# Editing a helical minibinder against an Alba-like protein

The target was a DNA/RNA-binding protein Alba-like domain-containing protein from Synchytrium, and the sequence used may represent one domain of it.

Target sequence: MENYRQKEVGEDDPPSDPEEIIITVNSKASQVSQQISKLLQDSLCNQANKEVVISGKGIAMNKAITVVELLKRSWNSHSGILNVSTELDSCKAADLWEPVTADLDRIYVIRNTPRIRLRVWTSTP

Starting binder sequence: DDIEDILDEILDDPALRRDVIEAIEELIKQAEKEAQKSDEENDELYRQFIEPFKDFIKAIKKIID

Here is the predicted structure of the unmutated complex.
Amino acid sequence: MENYRQKEVGEDDPPSDPEEIIITVNSKASQVSQQISKLLQDSLCNQANKEVVISGKGIAMNKAITVVELLKRSWNSHSGILNVSTELDSCKAADLWEPVTADLDRIYVIRNTPRIRLRVWTSTP
Amino acid sequence: DDIEDILDEILDDPALRRDVIEAIEELIKQAEKEAQKSDEENDELYRQFIEPFKDFIKAIKKIID
Repeated sequence: MENYRQKEVGEDDPPSDPEEIIITVNSKASQVSQQISKLLQDSLCNQANKEVVISGKGIAMNKAITVVELLKRSWNSHSGILNVSTELDSCKAADLWEPVTADLDRIYVIRNTPRIRLRVWTSTP
Repeated sequence: DDIEDILDEILDDPALRRDVIEAIEELIKQAEKEAQKSDEENDELYRQFIEPFKDFIKAIKKIID
């Protein structure tokens, strides 16, 4: 009946950093902020120089920003300096539609989703 | 519904709302600056950031007022 069926090829995501935390609409910003604060405190105490990347796509970008602003506030009472670097890019995803008959060409539908990446690390004054 | 969930976490904290708005306004300026440099498909990419960010700020301000 339909001349095409959908076949998902997968999303093209940029390479992830070692400690990437992906924010979704279901994430709780305060809980994520506490998790990051603990990671950074442990890194500072161990002198491991750890970075944390908080990322969010589409509407989750606003929540990722909120997580970082919460982190900045809670960090005021700690001894280190909190540094933040922001990157804006896009993620591409391809939806492949293959024909059920051999004579038709397959169709790609490309989606671009905006993404924010907030890189956070600590340093000593 | 998804926007409401995000808003719920910031609605009870006026200082957090201000900080989030300021951070987003700076990102809008950044995206507008990059869009002016690009005369091609990249202009559309950076505009994808501007409208959702502006819509979010409008939603916050509407609730305050």

The site centered on a target helix bearing Ile59, Met61, Asn62, Lys63, Ile65, Thr66, Glu69, Leu70 and Arg73. On one side lay the target's Val25, Lys28, Ala29 and Ser30, and on the other were strands carrying Thr86, Leu88, Asp89, Ser90 and Pro114.

The binder had 65 residues in three helices. Helix 1 lay against target Ala29, Ile59 and Lys63, helix 2 followed the target helix from Ile65 to Arg73, and helix 3 covered target Met61 and the strands. Each variant was made from the best design so far, called the current lead, and compared with it. All structures were predicted, and all changes in binding were computed from them rather than measured.

## 1. A15Y

The A15Y edit, in helix 2, was expected to reduce affinity. Binder Ala15 had only grazed target Arg73, and with tyrosine there the binder could not be placed reliably. A large ring may be hard to accommodate at this edge of the site, but no new contacts were available to test that idea. The starting design remained the current lead.

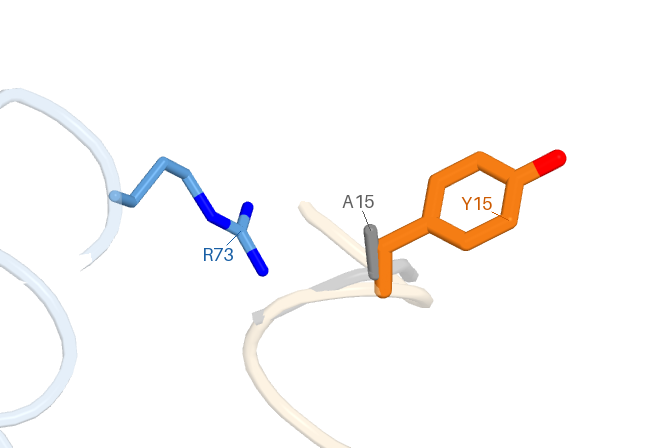
The A15Y edit near target Arg73, with the old side chain in gray, the new one in orange and the target residue in blue. Throughout, dashed lines are the polar contacts of just the one model drawn; the text counts only contacts that most of the models share.

## 2. I6N

Predicted affinity rose with I6N, in helix 1. Binder Ile6 had rested against target Ile59 and Lys63. Asparagine instead touched target Asn62 and Lys63 and formed a hydrogen bond to the Lys63 backbone. Elsewhere, binder Leu27 reached target Thr86, while binder Glu9 lost its salt bridge to target Lys63.

A small amide may suit this partly polar surface because it can both pack and hydrogen-bond. The edit was carried forward.

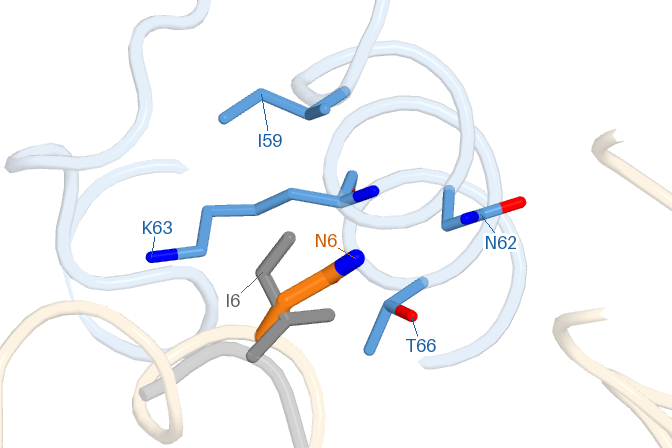
The I6N edit among target Ile59, Asn62, Lys63 and Thr66.

## 3. F53Q

In helix 3, F53Q was disfavored by the calculation. The ring of binder Phe53 had covered target Met61 and Ile65. Glutamine exchanged that packing for a hydrogen bond to target Asn62, and binder Phe49 lost contact with target Asp89. The polar bond apparently did not repay the loss of hydrophobic cover, and the edit was dropped.

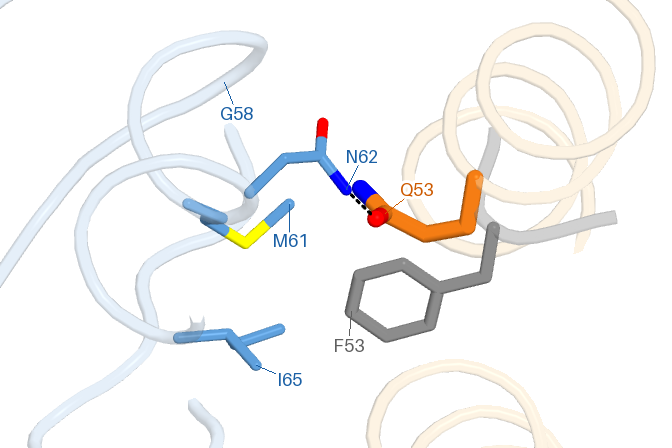
The F53Q edit with target Gly58, Met61, Asn62 and Ile65.

## 4. L16Y, D19E, L27A and F53W

Together, L16Y, D19E, L27A and F53W were predicted to be severely damaging. In the current lead, binder Leu16 met target Glu69 and Leu70, and binder Asp19 paired with target Arg73. Binder Leu27 and Phe53 converged on target Ile65.

The variant gave no dependable complex and was discarded. Shrinking one neighbor of target Ile65 while enlarging another could have spoiled the fit, although no single edit could be blamed.

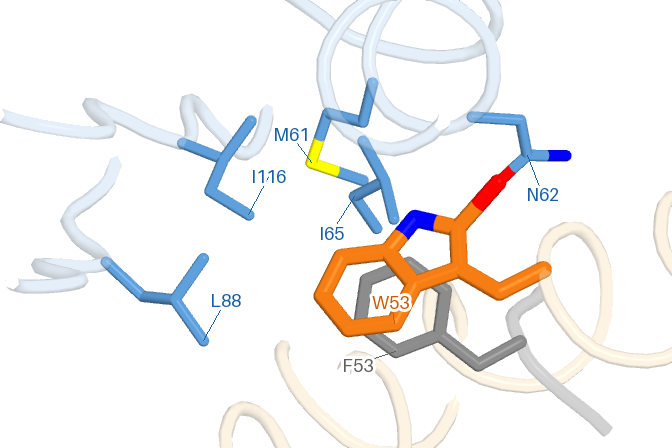
The F53W edit with target Met61, Asn62, Ile65, Leu88 and Ile116.

## 5. F53S

With F53S, predicted affinity fell. The binder's position became uncertain, so no new contacts could be assigned. Serine is small and polar, and probably could not replace the phenylalanine ring over target Met61 and Ile65. As with glutamine, the result suggested a need for nonpolar bulk here, and binder Phe53 was retained.

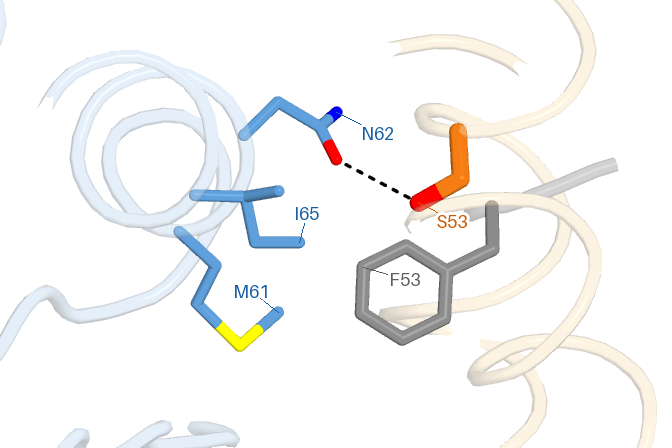
The F53S edit beside target Met61, Asn62 and Ile65.

## 6. D19H

The helix 2 edit D19H was predicted to be deleterious. Binder Asp19 had occupied a mixed environment, forming a salt bridge with target Arg73 while lying near the like charge of target Glu69. Histidine lost the bridge and only brushed Glu69, although binder Gln48 gained contact with target Pro114.

The attraction to the arginine may have been worth more than relief from the repulsion. The current lead kept its aspartate.

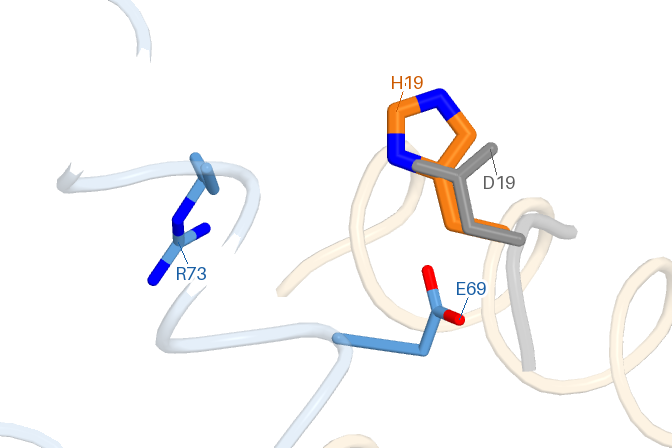
The D19H edit with target Glu69 and Arg73.

## 7. E9Q

In helix 1, E9Q was expected to reduce affinity sharply. Binder Glu9 had leaned on target Ala29 and hydrogen-bonded to the backbone of Ala29 and Ser30. No trustworthy arrangement emerged for the glutamine variant, which was set aside.

Glutamine nearly matches glutamate in shape but lacks its charge. Backbone NH groups near the start of a helix are good partners for a carboxylate, so the charge plausibly mattered even though the salt bridge to target Lys63 had already gone.

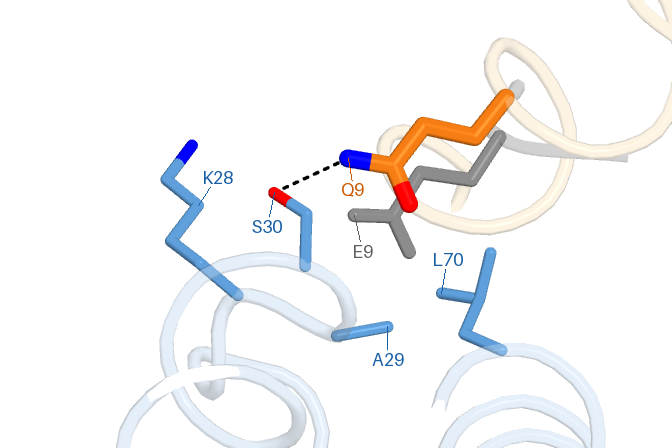
The E9Q edit with target Lys28, Ala29, Ser30 and Leu70.

## 8. E22R

The charge reversal E22R, in helix 2, was predicted to be beneficial. Neither glutamate nor arginine made a lasting contact with the target. Binder Gln48 gained packing against target Pro114, but that had also happened with the disfavored D19H, so the contacts did not explain the result. The variant became the current lead.

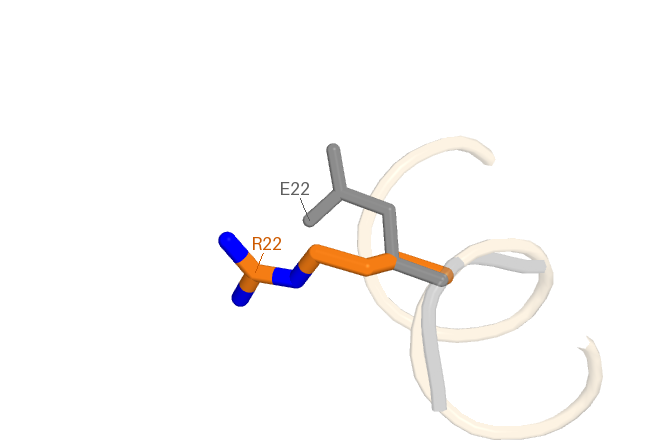
The E22R edit, with no target residue near enough to be drawn.

## 9. D5A, N6Q, Q48M and F49A

Predicted affinity fell steeply when D5A, N6Q, Q48M and F49A were combined. Binder Asp5 and Asn6 had touched the target only lightly in the current lead, and binder Gln48 had met target Pro114. Binder Phe49 had been much more engaged, nestling among target Met61, Leu88, Asp89, Pro114 and Arg115.

The new complex could not be modelled with confidence. Removal of the ring was a natural suspect, but this variant did not isolate it. The combination was rejected.

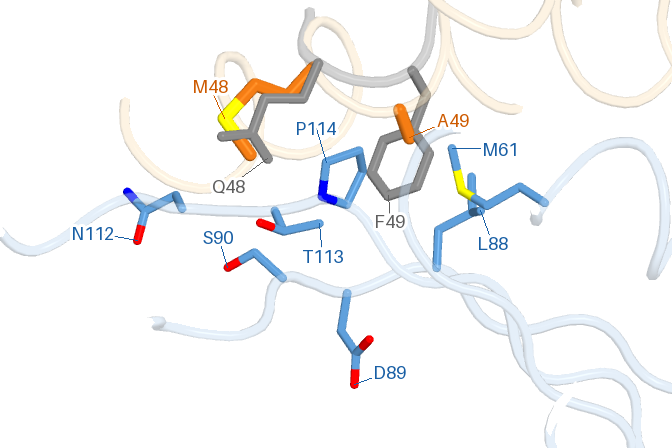
The F49A and Q48M edits with target Met61, Leu88, Asp89, Ser90, Asn112, Thr113 and Pro114.

## 10. P52I

The calculation favored P52I, in helix 3. Binder Pro52 had made no consistent target contact, whereas isoleucine packed against target Met61. Binder Leu27 also reached target Ile116, and binder Gln30 gained contact with target Leu88 and a hydrogen bond to the target Thr86 backbone. Binder Tyr46 and Phe53 lost touch with target Leu88 and Ile65, respectively.

Isoleucine probably extended the hydrophobic cluster. Replacing proline also restores a backbone NH, which may have made the helix more regular. The edit was kept.

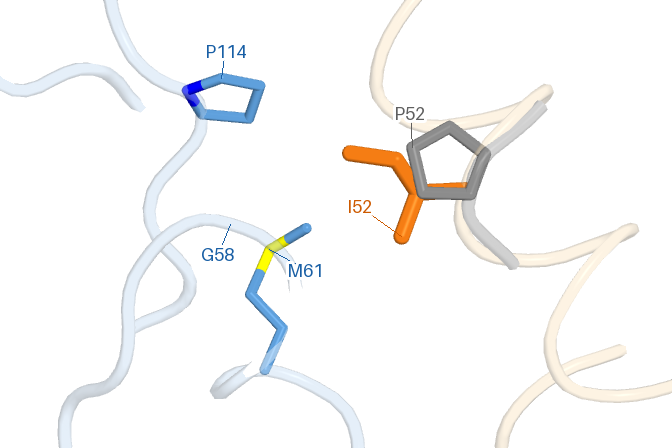
The P52I edit near target Gly58, Met61 and Pro114.

## 11. D2M, A31I, F49Q and F53W

The set D2M, A31I, F49Q and F53W was strongly disfavored by the calculation. Binder Asp2 had lain against target Ile59, binder Ala31 had skimmed target Leu88, and both phenylalanines had pressed on target Met61.

No reliable placement was found, and the current lead stood. Altering both aromatic residues may have disrupted their shared patch. F53W had now appeared in two heavily penalized variants, but its own effect remained unknown.

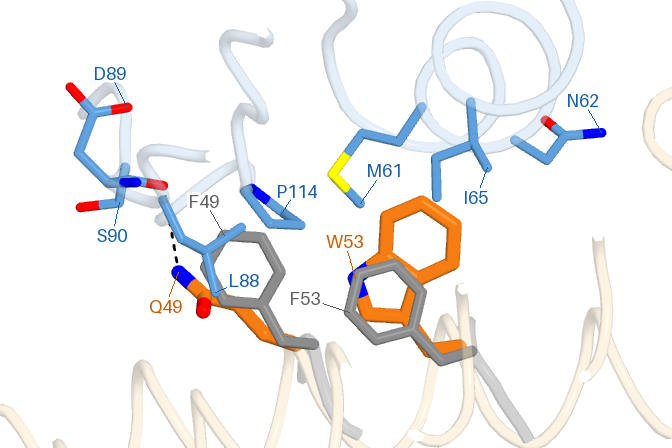
The F49Q and F53W edits with target Met61, Asn62, Ile65, Leu88, Asp89, Ser90 and Pro114.

## 12. L45I

The helix 3 edit L45I was predicted to be neutral. Binder Leu45 had contacted target Ser90 and Pro114, and isoleucine preserved both while adding target Asn112. This position seemed to accept either branching pattern, and the extra contact brought no clear advantage. Leucine stayed in the current lead.

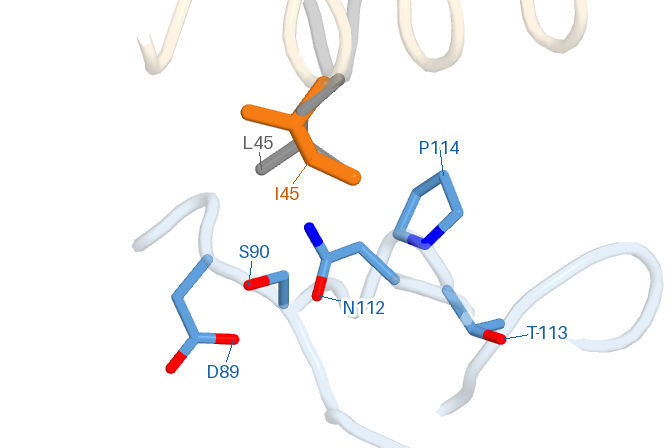
The L45I edit with target Asp89, Ser90, Asn112, Thr113 and Pro114.

## 13. F49A

On its own, F49A was expected to reduce affinity. Alanine held on to target Pro114 but lost the ring's contacts with target Met61, Leu88, Asp89 and Arg115. Binder Ile52 and Phe53 picked up some packing, while binder Gln30 lost its contacts and binder Leu27 left target Ile116.

The phenylalanine appeared to span the gap between the target's helix and strands, which a methyl group cannot do. The edit was not adopted.

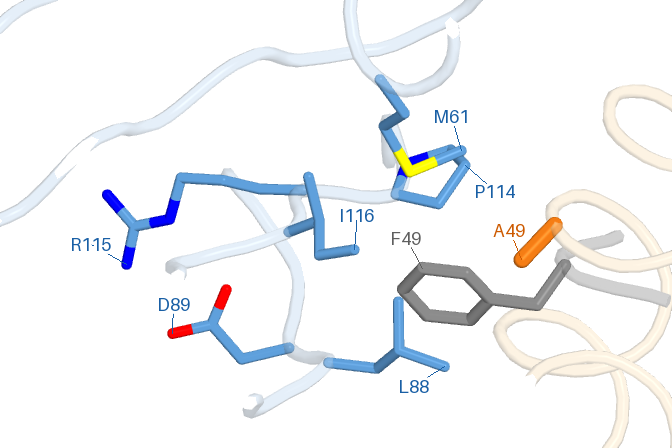
The F49A edit with target Met61, Leu88, Asp89, Pro114, Arg115 and Ile116.

## 14. Q30L

In helix 2, Q30L was predicted to be tolerated, with little change either way. Leucine kept the glutamine's packing against target Leu88 but gave up its hydrogen bond to the target Thr86 backbone. Binder Leu16, Ile52 and Phe53 gained contacts with target Arg73, Gly58 and Ile65, respectively, and binder Phe49 lost target Asp89.

The hydrogen bond was apparently either dispensable or offset by the new packing. The current lead was unchanged.

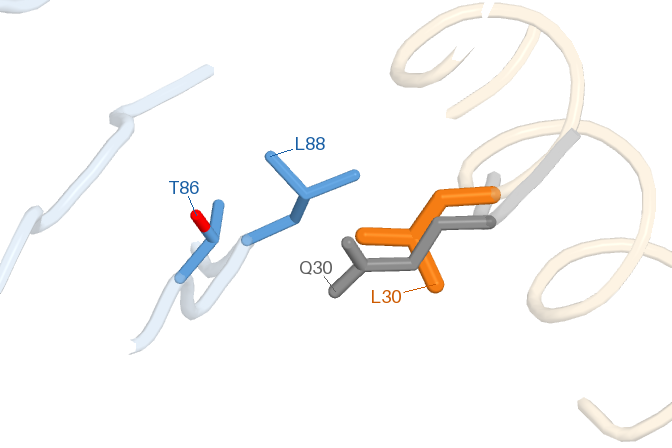
The Q30L edit beside target Thr86 and Leu88.

## 15. A15G, A23R, Q30F and Q48M

Together, A15G, A23R, Q30F and Q48M were expected to enhance affinity. Binder Ala23 had touched target Glu69, whereas the longer arginine lay along target Ile65 and hydrogen-bonded to target Thr86, despite the nearby positive charge of target Lys72. Binder Phe30 kept contact with target Leu88 without the glutamine's hydrogen bond. Like their predecessors, binder Met48 met target Pro114 and binder Gly15 just reached target Arg73.

Binder Leu27 lost target Thr86 and Ile116, and the packing gained elsewhere matched that of the neutral Q30L. Arginine's reach or the added nonpolar surface over the strands might have helped, but their contributions could not be separated. All four edits were carried forward.

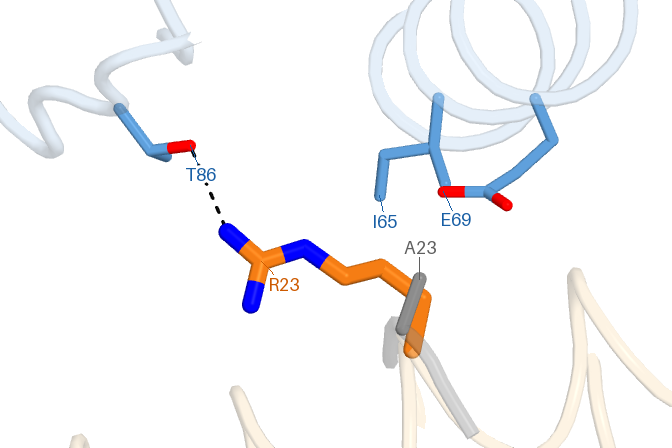
The A23R edit with target Ile65, Glu69 and Thr86.

## 16. L27A

Predicted affinity fell greatly with L27A, in helix 2. Binder Leu27 had packed against target Ile65, while alanine made only glancing contact with target Leu88. Binder Asp19 now packed against target Glu69 and binder Arg23 formed a salt bridge with it, but binder Asp2 lost target Ile59.

Such scattered changes suggested that the binder had shifted. The leucine may have both covered Ile65 and helped to seat helix 2, and it was retained.

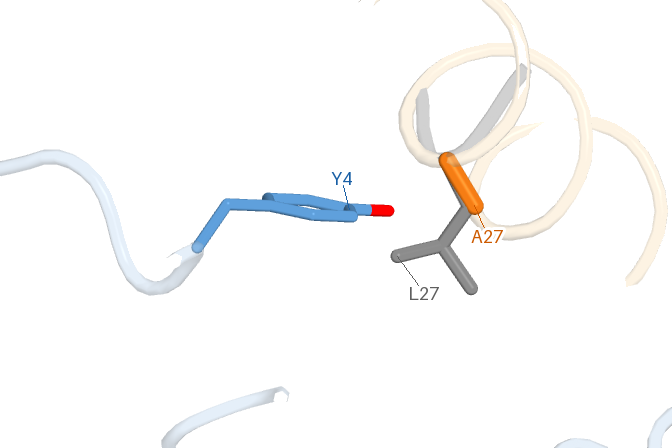
The L27A edit, with the old binder laid onto the new pose and target Tyr4 drawn.

## 17. E9S, L16Y, R23F and F49M

The combination of E9S, L16Y, R23F and F49M was predicted to be highly deleterious. Binder Ser9 kept none of the glutamate's contacts with target Lys28, Ala29 and Ser30, and binder Asp2 and Asn6 lost their interactions with target Ile59.

The other new residues stayed engaged. Binder Tyr16 added a hydrogen bond to the target Thr66 backbone, and binder Met49 preserved most of the ring's contacts. Binder Phe23 met target Ile65, Glu69 and Leu118, though without arginine's bond to target Thr86. A loosened helix 1 would agree with the E9Q result, but the other edits could have contributed. None was kept.

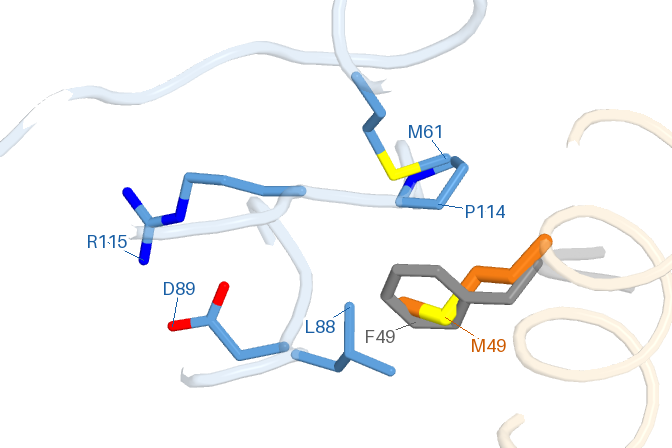
The F49M edit with target Met61, Leu88, Asp89, Pro114 and Arg115.

## The final design

The best design overall was variant 15, which carried I6N, A15G, E22R, A23R, Q30F, Q48M and P52I. Its predicted affinity was far above that of the starting binder, and its interface was modelled with confidence.

Final binder sequence: DDIEDNLDEILDDPGLRRDVIRRIEELIKFAEKEAQKSDEENDELYRMFIEIFKDFIKAIKKIID

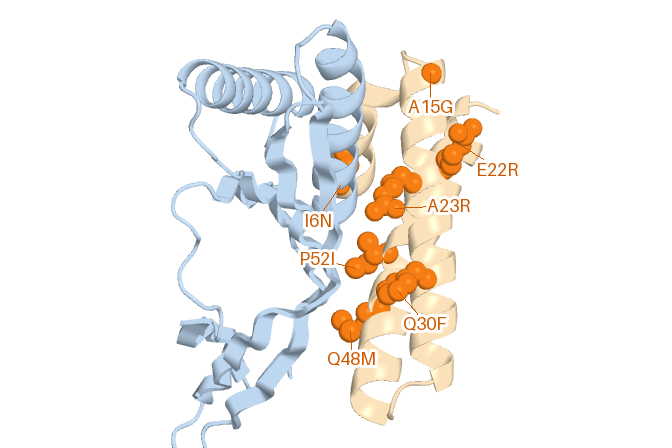
The whole final complex, with the target in pale blue, the binder in pale orange and the side chains that differ from the start as orange spheres.

## What this target wants from a binder

The predictions favored a hydrophobic center over target Met61, Ile65, Leu88 and Pro114. It was supplied by aromatic rings at binder positions 49 and 53 and by branched aliphatic side chains at 27 and 52. At its margin, binder position 45 accepted leucine or isoleucine, while Arg23, Phe30 and Met48 were favored as a group with Gly15.

Around that center, the predictions favored specific polar partners: a carboxylate at binder position 9 for the backbone of target Ala29 and Ser30, and asparagine at binder position 6 for the backbone of the central target helix. Aspartate was preferred to histidine at binder position 19, although its salt bridge was absent from the final model, where binder Asp13 paired with target Arg73. Binder Arg22 was favored without a steady contact.

The edits to avoid, according to the predictions, were those that trimmed binder Leu27 or Phe49 to alanine, made position 53 polar, neutralized Glu9 or put tyrosine at position 15. New hydrogen bonds or salt bridges did not compensate when central hydrophobic packing was removed.